# Side-chain requirements of a minibinder against bacteriohemerythrin

The target is bacteriohemerythrin from a Pseudomonadota bacterium.

Target sequence: MEWTEDFSVQISEIDDQHRRWIEIMNEMHETLIKGDVQKVQNITEKILKDMQDYTRFHFTTEEDFLKKIGFPELAQHKKQHSKFYVQVHELLKDVQEEKMVLNTEIMKTMSSWFLNHILVEDMKYSRFVASCPAGDTSTVE

Starting binder sequence: NSEMAEMMFFMFVLIVLQIARIKRRLEANPGEEDEEREEEEEELRELMEMYEEFFKALKEMLSQ

Computed backbone of the complex, before any changes:
């Protein structure tokens, strides 16, 4: 039995990833201010290719957690993740192949879409966790 | 919270990519002052505003 509940390792990996993202943000900011637009483009395209793997890892980790706590709508939640992942993947492909022109209107639409997705999922979690049965009214015990 | 940070970082990277692409196009065509150039310059200005908002908000979120 090597089954472990070591969340501190998972939290450490998330913290390391956030620290790395801050470093990337600072590098992009400095490079953009210096006006080296080719370097900025190269950095962003490399990061976008890597982010699909991070998204899959994050979703898998969350789905494993929801399975452990018995979230009753796990199958529907996984379906929402799959739909979102496909939409993001297709968007990235169109952007990288320059089939889609990103403008501020599209970026605002994407931002609203991301926020709505997050809020919907966060509400489902919070309601389930908050409404976990304290116990049946008719327990045999 | 971690999922929100990831999605905001994704959006931040897309904003930076589009800014870089527009700047490259403007640099490649330096002589023309027509409506298309003015539209791209206005788009760049709006994207830079979004960039600043996302950079600040995301950096604060990731630092928690």
């Amino acid at each position: 039995m090597e089954w472990t509940e070591d969340f501190s390792v998972q939290i450490s990996e998330i913290d390391d990833q956030h620290r790395r993202w801050i470093e990337i943000m600072n590098e992009m900011h400095e490079t953009l201010i210096k006006g080296d637009v080719q370097k900025v483009q190269n950095i962003t395209e490399k990061i976008l290719k890597d982010m699909q793997d991070y998204t899959r890892f994050h979703f898998t980790t969350e789905e494993d957690f929801l399975k452990k706590i018995g979230f009753p709508e796990l199958a529907q939640h996984k379906k929402q993740h799959s739909k979102f992942y496909v939409q993001v993947h297709e968007l990235l492909k169109d952007v990288q192949e320059e089939k889609m022109v990103l403008n501020t209107e599209i970026m605002k639409t994407m931002s609203s879409w991301f926020l709505n997705h997050i809020l919907v999922e966060d509400m489902k979690y919070s309601r389930f966790v908050a409404s976990c049965p304290a116990g049946d009214t008719s327990t045999v015990e | 919270n971690s999922e929100m940070a990831e999605m905001m970082f994704f959006m931040f990277v897309l904003i930076v990519l589009q800014i870089a692409r527009i700047k490259r196009r403007l640099e490649a065509n330096p002589g023309e002052e027509d409506e298309e150039r003015e539209e791209e310059e206005e788009e760049l200005r709006e994207l830079m505003e979004m960039y600043e908002e996302f950079f600040k908000a995301l950096k604060e979120m990731l630092s928690q």

Every structure and binding outcome here comes from prediction rather than measurement.

## Helix 1 and its helix 2 neighbours

The first variant changes the binder's V to L at position 13, L to H at position 17 and K to I at position 23. Versus the starting design, it is predicted to be about as good a binder. Binder H17 hydrogen-bonds to target T44, which binder L13 no longer reaches, and position 23 still meets target V37. Gains and losses may cancel, and the starting design remains the current lead.

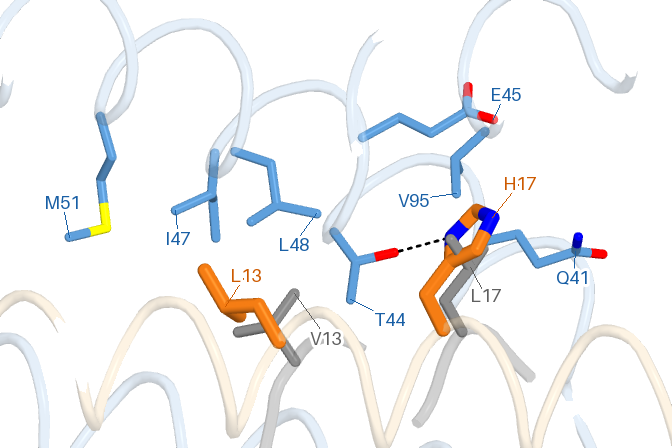
L to H at position 17 and V to L at 13 near target T44 and L48, with old side chains gray, new ones orange and target residues blue. The close-ups each come from a single predicted structure, whose polar contacts are dashed; some don't hold up in repeat predictions, and the text doesn't count them.

Under E to M at position 6, L to F at position 14 and E to V at position 43, predicted affinity holds roughly steady. Binder M6 trades hydrogen bonds to target T55 and H58 for packing, while binder F14 shifts toward target L91 and L92. Binder V43 loses the hydrogen bond to target T104. None of these mutations is retained.

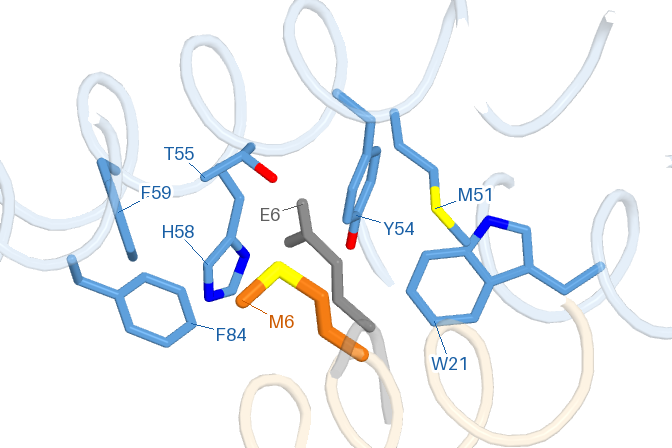
E to M at position 6 among target W21, T55 and H58.

Combining R to N at positions 21 and 24 with E to Y at position 27 makes predicted binding far weaker. The variant cannot be placed reliably. The original arginines hydrogen-bond to target Q38, Q41 and the V95 backbone, which asparagine may be too short to reach.

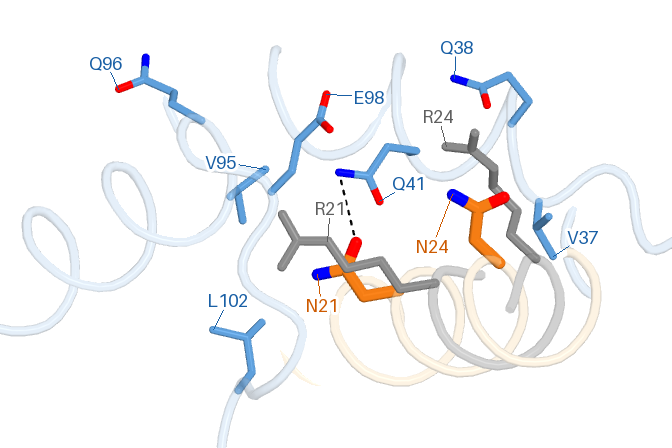
R to N at positions 21 and 24 near target Q38, Q41 and V95.

The next variant carries F to L at position 9, F to R at position 10, K to E at position 23 and L to Y at position 62. Versus the current lead, it is predicted to be much the weaker binder. Its placement is uncertain, but binder F10 originally lies among target L48, M51, V88, L92 and F114, where burying a charge is plausibly costly.

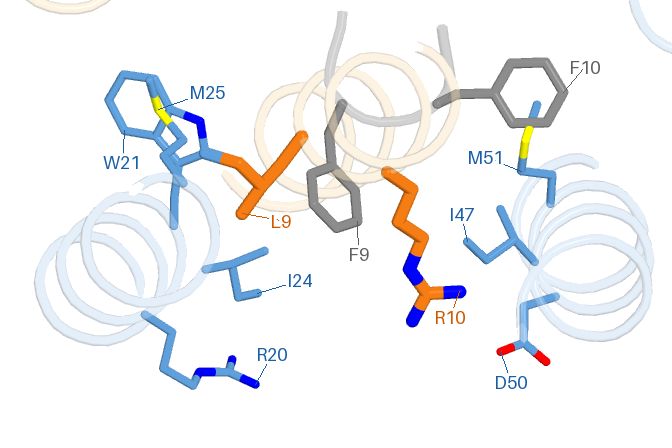
F to R at position 10 and F to L at 9 near target W21, I47 and M51.

Under F to N at position 9, L to W at position 17 and E to W at position 27, computed affinity drops sharply. No dependable structure emerges. Polar asparagine may poorly replace binder F9 against target W21, I24 and M25, although the tryptophans could also contribute.

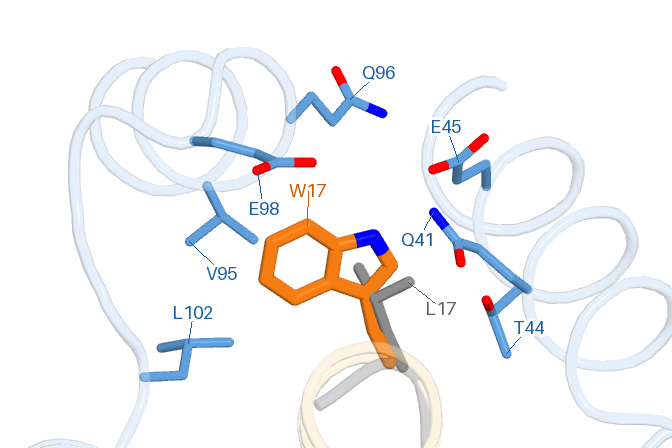
L to W at position 17, laid onto the earlier design's pose, near target Q41, T44 and V95.

Introducing A to W at position 20, E to I at position 27 and E to T at position 43 makes modelled binding far weaker. Binder A20 sits against target V40 and Q41, perhaps leaving no room for tryptophan, but there is no trustworthy model of the variant to confirm this.

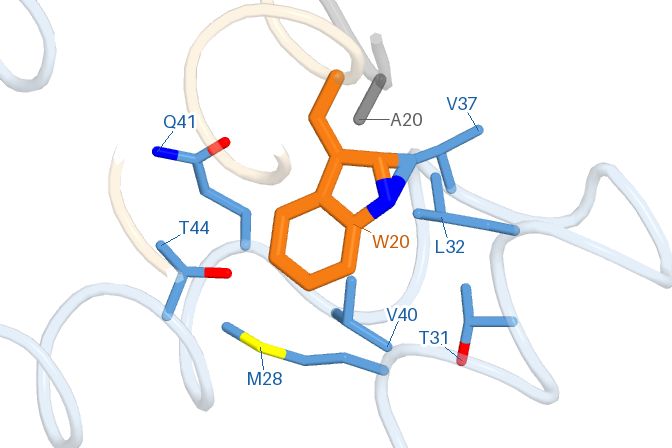
A to W at position 20 beside target V40 and Q41.

## Around target W21, M25 and H29

Another variant combines E to F at position 6, V to T at position 16 and Y to H at position 51. Versus the current lead, it is predicted to be the stronger binder. Binder F6 gives up glutamate's hydrogen bonds and rests against target W21, M51, Y54 and T55, a largely nonpolar patch that plausibly suits a ring. Binder T16 adds target M28, while binder H51 preserves the hydrogen bond to target H29. No mutation can be credited alone, and all three pass into the new lead.

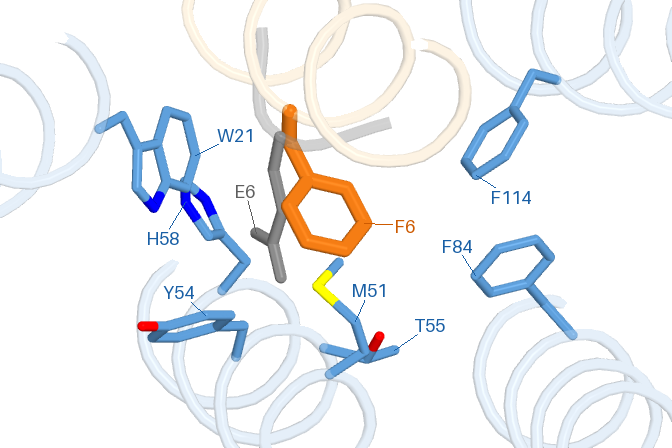
E to F at position 6 among target W21, M51 and Y54.

Under F to R at position 6, F to Y at position 9 and F to K at position 10, predicted affinity goes down. Binder R6 retains only target W21, and binder K10 loses target M110 and F114. Charged groups probably suit these hydrophobic surfaces less than the rings they replace.

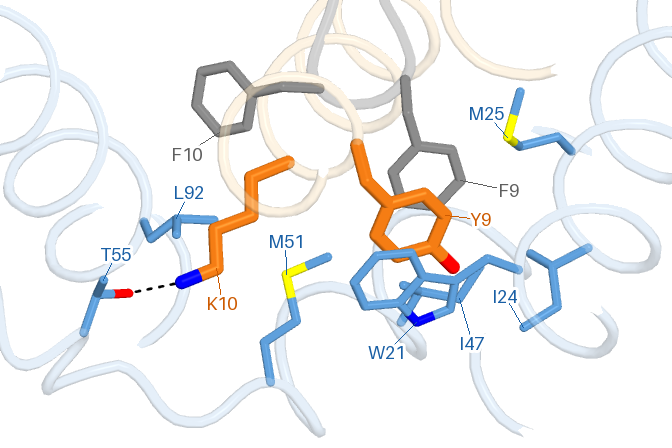
F to Y at position 9 and F to K at 10 near target W21, M51 and L92.

Changing L to R at position 17, E to D at position 43 and F to Y at position 55 makes predicted binding little different. Binder R17 gains a salt bridge to target E45, binder Y55 hydrogen-bonds to target N26, and binder D43 still bonds to target T104. The added polar interactions may only repay the cost of shedding water, and the current lead stays.

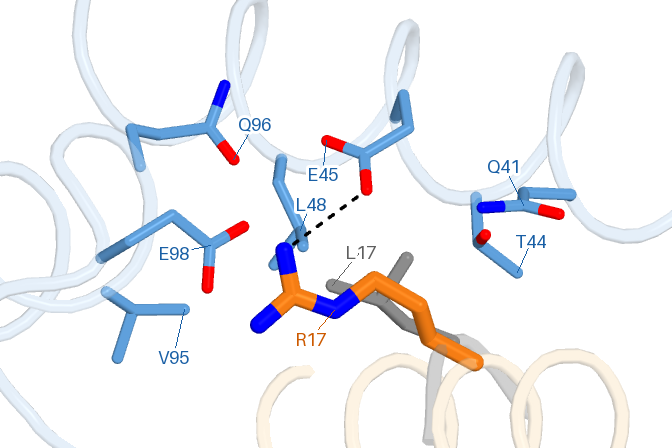
L to R at position 17 near target T44, E45 and L48.

A further variant has M to E at position 11, F to D at position 55 and K to S at position 59. Versus the current lead, it is expected to bind far more weakly. Its position on the target is unresolved. Binder M11 normally meets target M107 and M110, and binder F55 covers target M25 and H29, so both acids probably disrupt nonpolar packing.

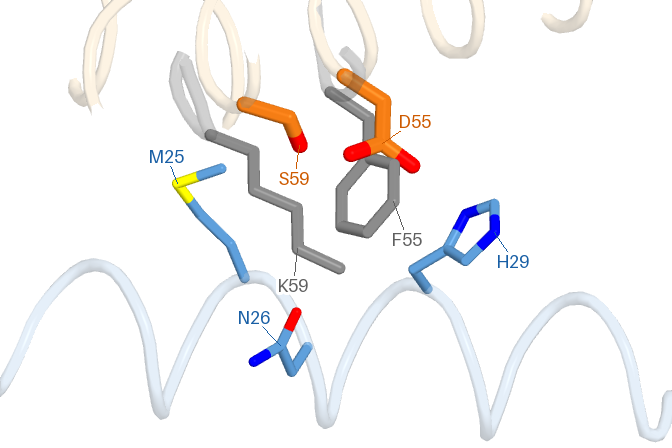
F to D at position 55 and K to S at 59, laid onto the earlier design's pose, near target M25, N26 and H29.

Under E to Y at positions 3 and 43, F to V at position 6 and F to M at position 9, computed affinity falls. Both tyrosines find additional partners, but binder V6 touches only target Y54, and binder M9 loses target I24, I47 and Y54. Thinner central packing seems to outweigh the peripheral gains.

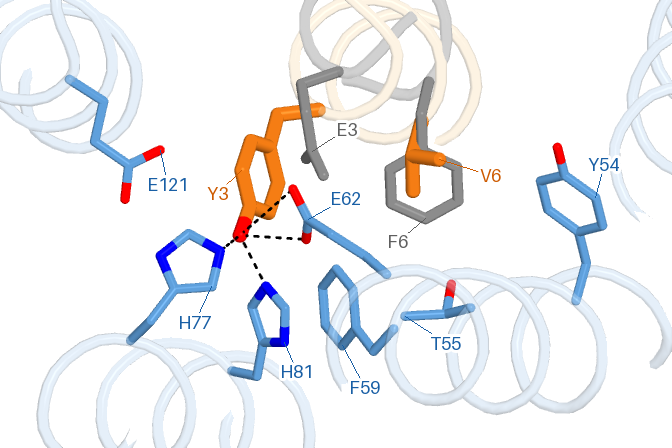
E to Y at position 3 and F to V at 6 near target Y54, F59 and H81.

## The middle of helix 1 and the face of helix 2

Combining F to W at position 6, F to V at position 12 and L to F at position 14 makes predicted binding far weaker. Binder W6 moves from target M51 and Y54 toward H58 and F84, and binder V12 loses target M28. Binder F14 adds target L91 and V95, so a wider reach at one position evidently guarantees nothing overall.

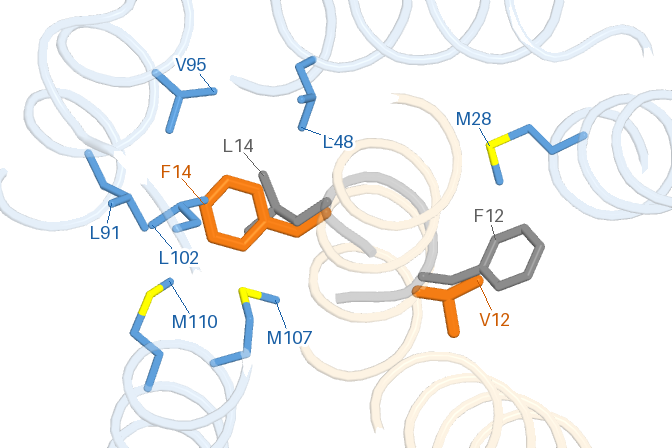
L to F at position 14 and F to V at 12 near target M28, L91 and V95.

The following variant joins F to V at position 12 with M to Q at position 4, E to D at position 46 and L to M at position 62. Versus the current lead, it is predicted to be much the weaker binder. Binder M62 keeps leucine's partners, but binder D46 loses the hydrogen bond to target T104, and binder V12 again misses target M28. The recurrence implicates valine without isolating it.

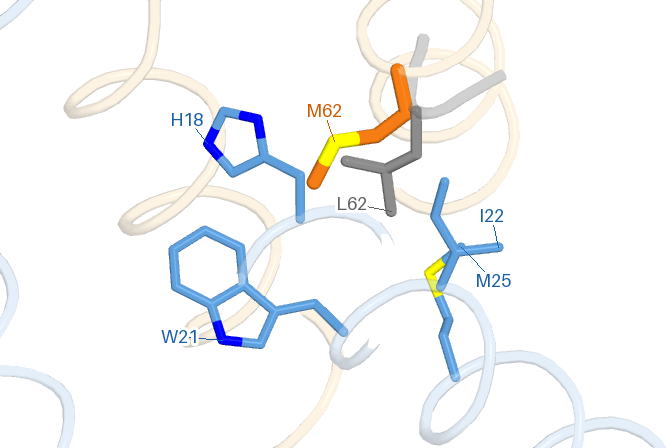
L to M at position 62 beside target H18, W21 and I22.

Under F to E at position 6, T to V at position 16 and L to Y at position 17, modelled affinity goes down. The reversions at positions 6 and 16 give up contact with target M51 and M28, respectively. Binder Y17 extends to target E45, V95 and L102, apparently without compensating.

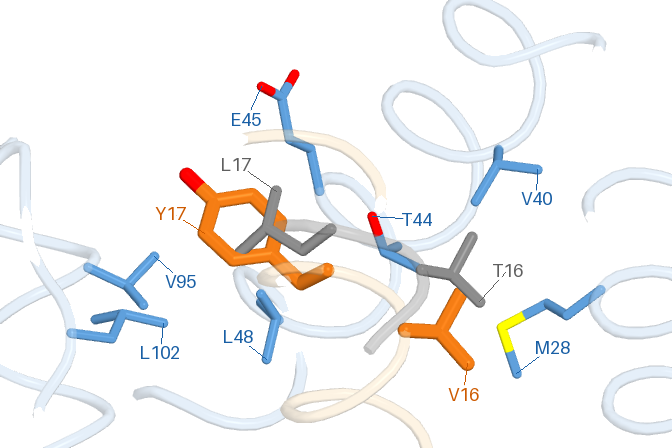
L to Y at position 17 and T to V at 16 near target M28, T44 and V95.

Introducing L to Y at position 17, M to F at position 50 and F to W at position 55 makes predicted binding weaker. Each larger side chain finds new partners, while binder M4 and M7 lose target L115. Added bulk may shift the binder, but the contacts do not clearly explain the result.

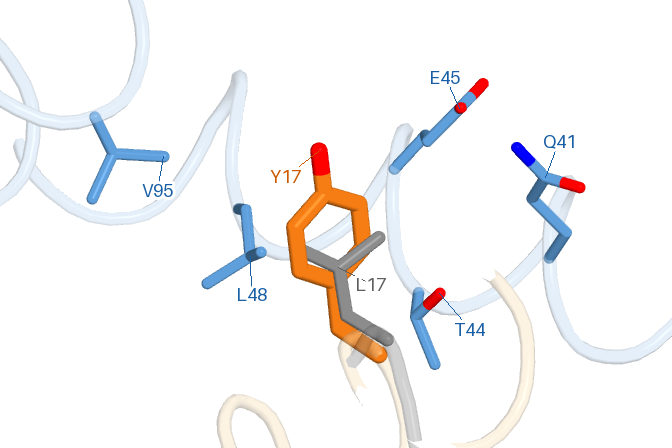
L to Y at position 17 near target T44, E45 and L48.

## The amino-terminal end of helix 1

This variant carries S to N at position 2, E to M at position 3, F to M at position 6 and Q to E at position 18. Versus the current lead, it is predicted to be the stronger binder. Binder E3 lies near the acidic target E62 and D122, whereas methionine removes that likely repulsion and settles against target F59, E62 and I118. Binder M6 meets target W21, T55 and H58, binder N2 only grazes the surface, and binder E18 stays on target L102. Charge relief is a plausible but unisolated cause, and all four mutations are kept.

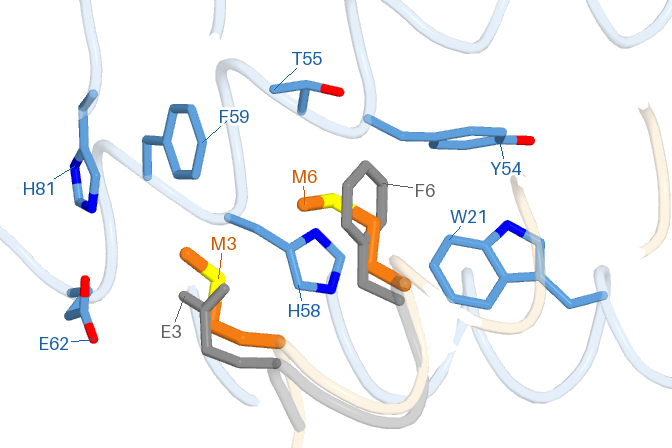
F to M at position 6 and E to M at 3 near target W21, H58, F59 and E62.

## The interface as a whole

This last variant, which inherits T16 and H51, is the best overall. Its interface is confidently modelled, and its predicted binding is far stronger than the starting design's.

Final binder sequence: NNMMAMMMFFMFVLITLEIARIKRRLEANPGEEDEEREEEEEELRELMEMHEEFFKALKEMLSQ

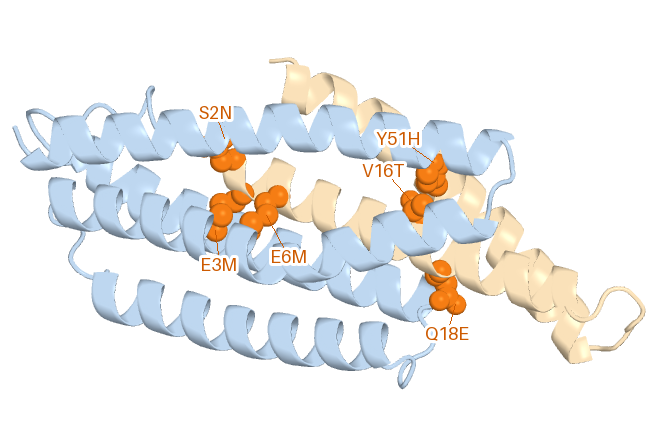
The final complex, with the target pale blue, the binder pale orange and side chains that differ from the start as orange spheres.

The predictions favor a continuous hydrophobic face on helix 1, with phenylalanine at binder positions 9, 10 and 12, methionine at 11 and aliphatic residues at 13 and 14. They favor methionine at position 3, beside the target's acids, and methionine or phenylalanine at 6. Farther along, they favor a small residue at 20 and long hydrogen-bond donors at 21 and 24. On helix 2, the preferred designs hydrogen-bond to target T104 and H29 and keep an aromatic residue at 55.

Because mutations come in groups, each preference remains an inference. The predictions disfavor variants that put charge at binder positions 10, 11 or 55, shrink 9 or 12, enlarge 20 or shorten the arginines.